# Nanobody replacements against a Sphingomonas acyl-CoA thioesterase

The target is an acyl-CoA thioesterase from Sphingomonas.

Target sequence: MAFIRQTQVRFAHVDAAGIVFYPRYFEMVNAIVEDLFAACGEDFAELHLRQGKGVPTVNVAIDFTAPSRLGELLDFDLCLMRLGRSALTLGVEARCAGAQRLMGSVTLVRIDLASGASEAWPSDLATRLRNTLMDPAI

Starting nanobody, numbered sequentially along the chain: EVQLQESGGGLVQAGGSLRLSCAASGSTSGIIYTGWYRQAPGKQREVVAVIFADGSTDYVDSVKGRFTISRDNAKNTVYLQMNSLKPEDTAVYYCNVKRFVPGSRSEWGKGTLVTVSS

Every structure and binding outcome here is a computational prediction, and none comes from an assay.

## The loops facing the target's strands

The first round makes K98R in the binder's CDR3, where Lys98 rests against target Cys79. Predicted affinity after K98R stands about level with that of the incumbent, the starting design. Arg98 only grazes target Ala2, Cys79 and Leu133, while binder Trp108 picks up target Ile138. The longer cation seems to offer no net advantage, and it is not kept.

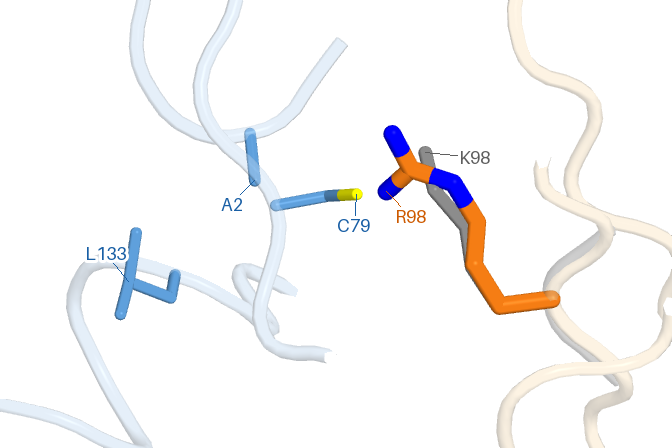
K98R is shown near target Ala2, Cys79 and Leu133, with the old side chain gray, the new one orange and target residues blue. In every panel, a dashed line is a polar contact in that particular model; the discussion ignores those that don't recur across predictions.

Next comes F52L in CDR2, where Phe52 lies along the target strand from Leu80 to Leu83. With F52L, the binder is predicted to bind far less tightly. No reliable pose emerges. Leucine is hydrophobic too, but probably cannot cover this stretch as a broad, flat ring does.

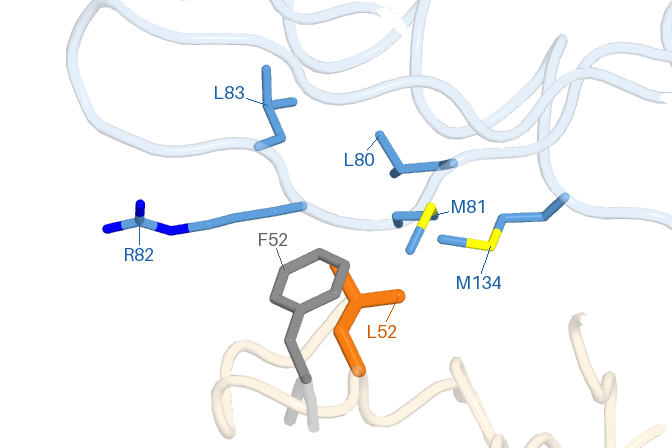
F52L is shown with target Leu80, Met81, Arg82 and Leu83.

F100M replaces a CDR3 ring that sits against target Cys79, Met81, Gly91, Val92, Met103 and Gly104. Relative to the incumbent, F100M makes a much poorer predicted binder. The model cannot place it with confidence. Glycines in a strand leave a flat surface, which plausibly suits a rigid ring better than a flexible chain.

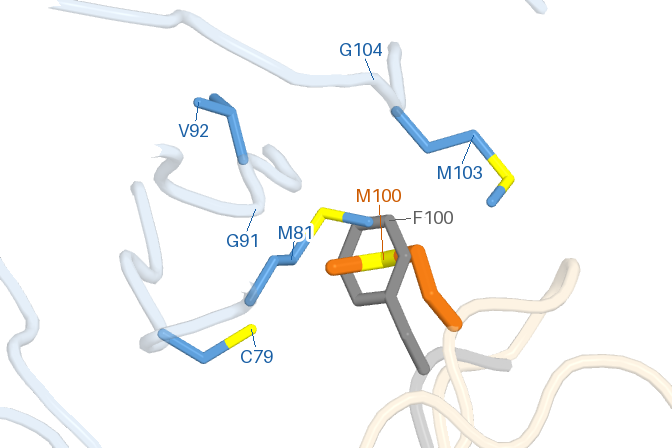
F100M is shown among target Cys79, Met81, Gly91 and Met103.

F100N puts an amide in place of the same ring. If F100N is made, binding is expected to be far poorer. The pose is again uncertain. Asparagine is probably too small and polar for this nonpolar patch.

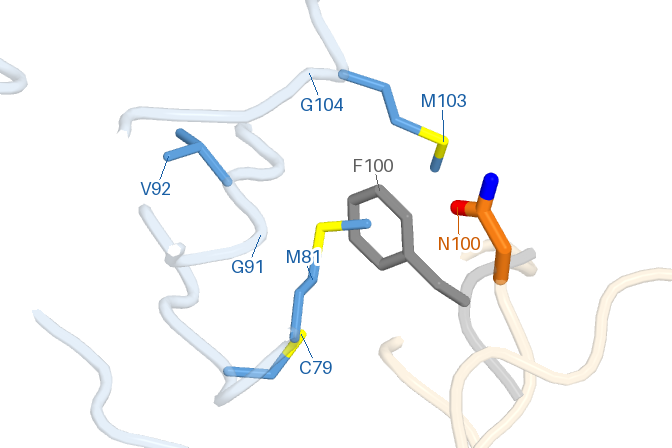
F100N is shown among target Cys79, Met81, Gly91 and Met103.

The next round pairs I32V in CDR1 with K98R. Binder Ile32 touches target Met81, and Lys98 touches target Cys79. In the presence of both replacements, predicted binding is enhanced, and this design becomes the incumbent. Val32 keeps the Met81 contact, while Arg98 lies against Cys79 and forms a salt bridge with target Asp77. Since K98R alone changes little, the smaller valine may help the loops settle, although I32V is never tried by itself.

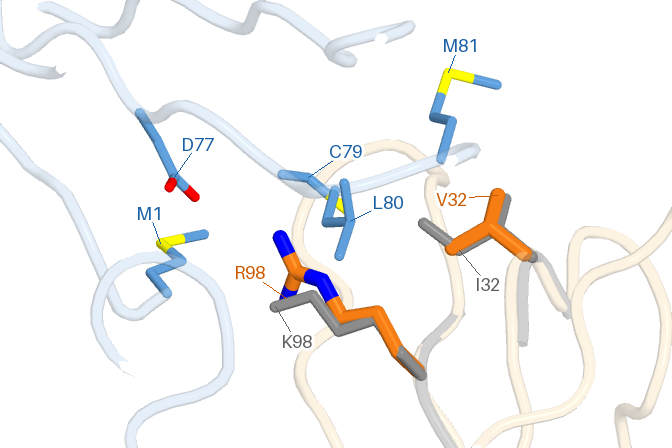
K98R and I32V are shown with target Asp77, Cys79 and Met81.

F100Y adds a hydroxyl to the binder ring lying on the patch around target Met81 and Gly91. Should F100Y be made, recognition of the target is predicted to deteriorate sharply. Tyr100 retains Gly91 and Met103 but loses Cys79, Met81 and Val92. Aromatic character is apparently not enough, and the site may have no room for a polar tip.

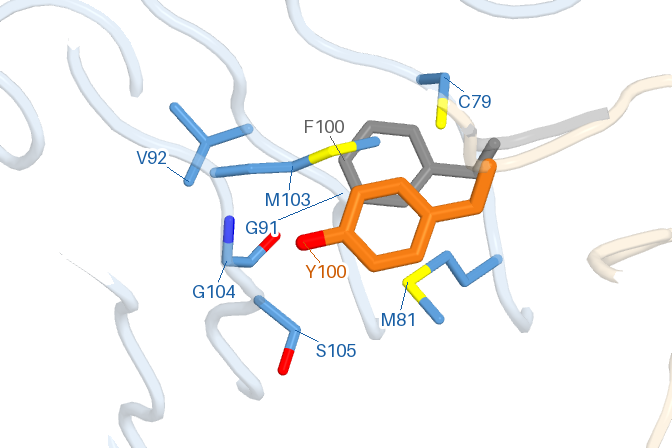
F100Y is shown with target Cys79, Met81, Gly91, Val92 and Met103.

## The charged contacts and the flanks of the strands

D54T and D58T together remove CDR2 acids, which form salt bridges with target Arg82 and Arg130, respectively. Computed affinity after these replacements stands far below that of the incumbent. Thr54 hardly reaches Arg82, while Thr58 still lies against Arg130 and hydrogen-bonds to it. Binder Phe52 gains target Met134, but binder Asp61 loses its hydrogen bond to target Ser123. Neutral hydroxyls seem a weak substitute for charge pairing, though neither replacement can be blamed individually.

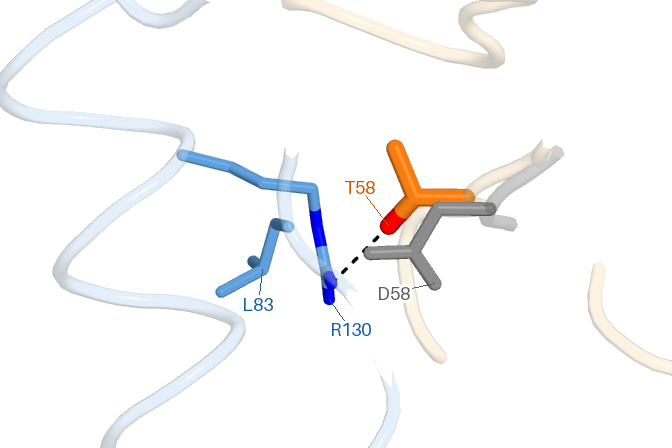
D58T is shown with target Leu83 and Arg130.

Y33F removes the hydroxyl from CDR1 Tyr33, which touches target Leu80 and Met134. With Y33F, the modelled binder holds the target much less tightly. Phe33 touches the same residues, so the contacts do not explain the drop. A polar tip may matter here in some way they do not reveal.

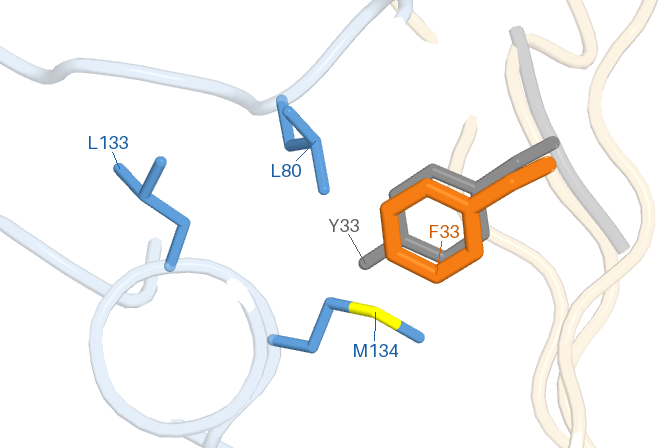
Y33F is shown with target Leu80, Leu133 and Met134.

S104W enlarges CDR3 Ser104, which only brushes target Met1. Relative to the incumbent, S104W yields a far poorer predicted binder. No dependable pose is found. The bulky indole may crowd the target or distort the loop carrying Phe100.

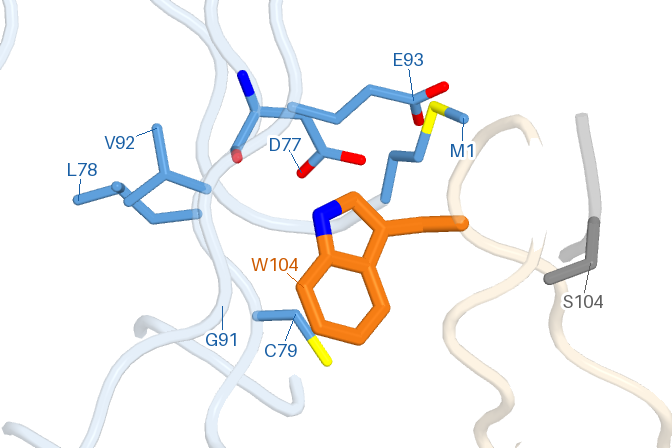
S104W, laid onto the earlier design's pose, is shown near target Met1, Asp77, Cys79 and Glu93.

F52Q and Y59D come together in CDR2. Phe52 covers target Leu80 through Leu83, whereas Tyr59 just skims target Arg130. If both are made, binding is predicted to be much poorer. Gln52 hydrogen-bonds to the Leu83 backbone but gives up the ring's packing, and Asp59 finds no lasting partner. Binder Tyr33, Tyr37 and Asp61 also lose contacts with target Leu80, Met134 and Ser123, respectively. Losing the ring is a plausible cause, given F52L, but Y59D may contribute.

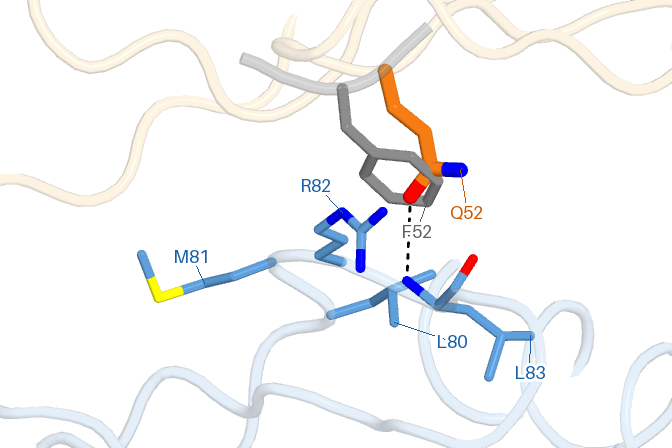
F52Q is shown with target Leu80, Met81, Arg82 and Leu83.

F100T and V101K alter neighbors in CDR3, where Phe100 occupies its nonpolar patch and Val101 lightly touches target Met103. In the presence of this pair, predicted binding is greatly diminished. The complex cannot be modelled with confidence. Removing Phe100 could suffice to explain this, so the lysine's effect remains unknown.

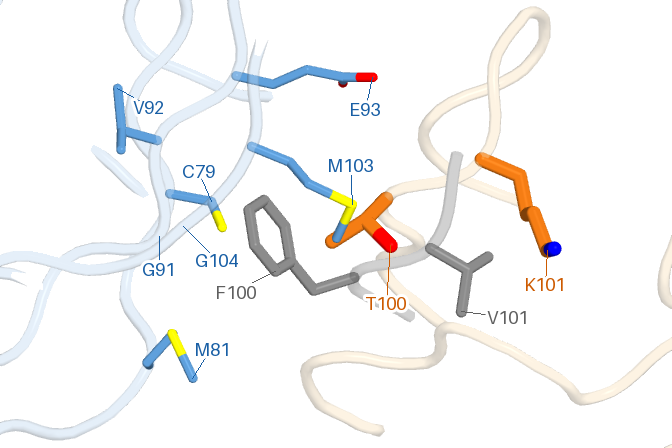
F100T and V101K are shown with target Cys79, Met81, Glu93 and Met103.

S56G removes a CDR2 side chain that makes only glancing contact with target Arg82. Should S56G be made, recognition is predicted to improve, and this design becomes the incumbent. Gly56 remains marginal to the interface, but binder Asp54 now packs against Arg82 in addition to their salt bridge. Glycine's backbone freedom may let the turn sit closer to the arginine.

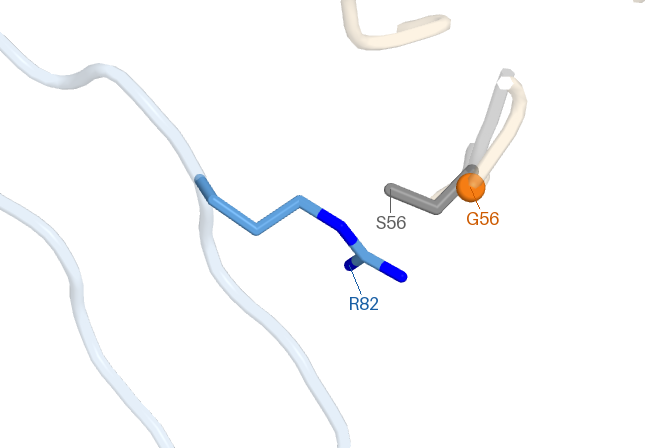
S56G is shown beside target Arg82.

## The Met134 loop and the CDR3 tip

Y33R arrives with R105K. Binder Tyr33 touches target Leu80 and Met134, while Arg105 in CDR3 has no stable target contact. Predicted affinity after the pair stands roughly level with that of the incumbent, which is retained. Arg33 keeps Met134, hydrogen-bonds to the Leu80 backbone and forms a salt bridge with target Asp135, while Lys105 stays unengaged.

Asp135 also gains a salt bridge with binder Arg98 and hydrogen bonds with binder Ser106 and, through its backbone, Tyr37. In exchange, Tyr37 loses its hydrogen bond to Met134, and both Tyr37 and binder Arg45 leave target Pro136. The gains and losses may simply cancel.

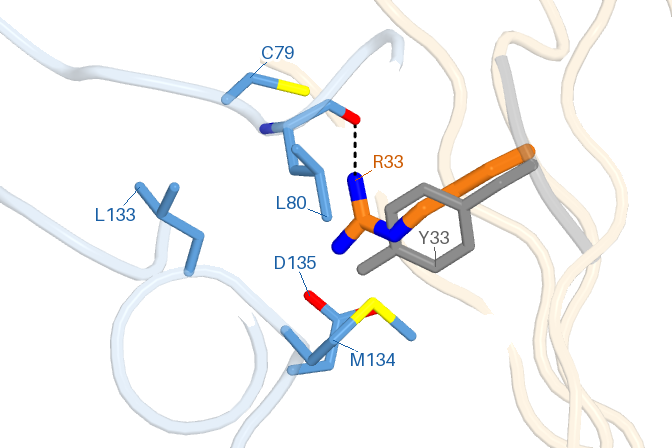
Y33R is shown with target Leu80, Met134 and Asp135.

G103V adds a side chain to CDR3 Gly103, whose backbone hydrogen-bonds to target Glu93. With G103V, the binder is expected to bind far less tightly. The hydrogen bond disappears, and Val103 only grazes target Arg95. Binder Phe100 gains Glu93 but loses target Met81, and binder Pro102 loses target Met103. The branched side chain probably disfavors the turn that positions these residues.

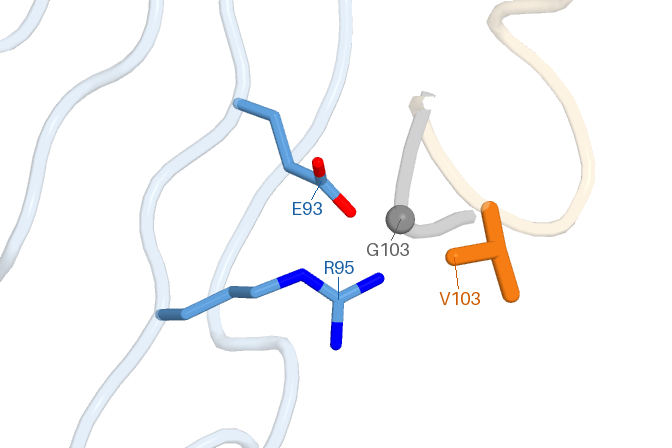
G103V is shown with target Glu93 and Arg95.

Y33L and F100G replace the binder rings lying on target Leu80 and Met134 and on the patch around target Gly91. Relative to the incumbent, the pair makes a far poorer predicted binder. No trustworthy pose results. Glycine would leave the patch uncovered, so this round says little about leucine at position 33.

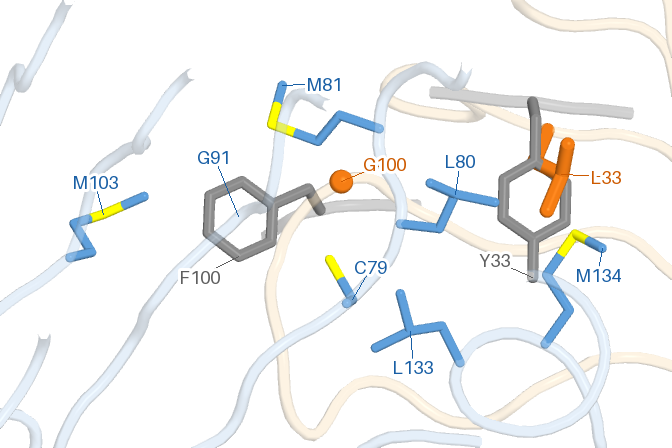
F100G and Y33L are shown with target Leu80, Met81, Gly91, Met103 and Met134.

## What this target asks of a binder

The best design carries I32V, S56G and K98R. It is predicted to bind far better than the starting design, with a confidently modelled interface.

Its sequence is: EVQLQESGGGLVQAGGSLRLSCAASGSTSGIVYTGWYRQAPGKQREVVAVIFADGGTDYVDSVKGRFTISRDNAKNTVYLQMNSLKPEDTAVYYCNVRRFVPGSRSEWGKGTLVTVSS

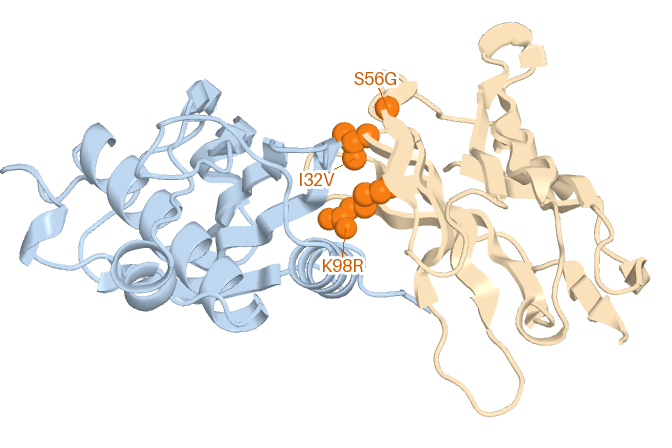
The whole final complex is shown with the target pale blue, the binder pale orange and side chains that differ from the start as orange spheres.

The predictions favor phenylalanine at binder position 100, on the strand surface around target Met81 and Gly91, and at position 52, along target Leu80 to Leu83. They favor keeping Asp54 and Asp58 opposite target Arg82 and Arg130. Position 33 appears to suit a large side chain with a polar tip, either tyrosine or, alongside R105K, arginine. Framework Tyr37, Arg45, Val47, Asp61 and Trp108, together with CDR2 Val50, engage the target from Ser123 to Pro136, but are never varied.

Glycine is favored at binder positions 56 and 103, probably for the turns it allows. Val32 and Arg98 are favored as a pair, although the salt bridge to target Asp77 is absent from the best design's model. The predictions argue against shrinking either key phenylalanine, adding a hydroxyl at 100 or removing the one at 33, neutralizing both CDR2 acids, and adding bulk at 103 or 104.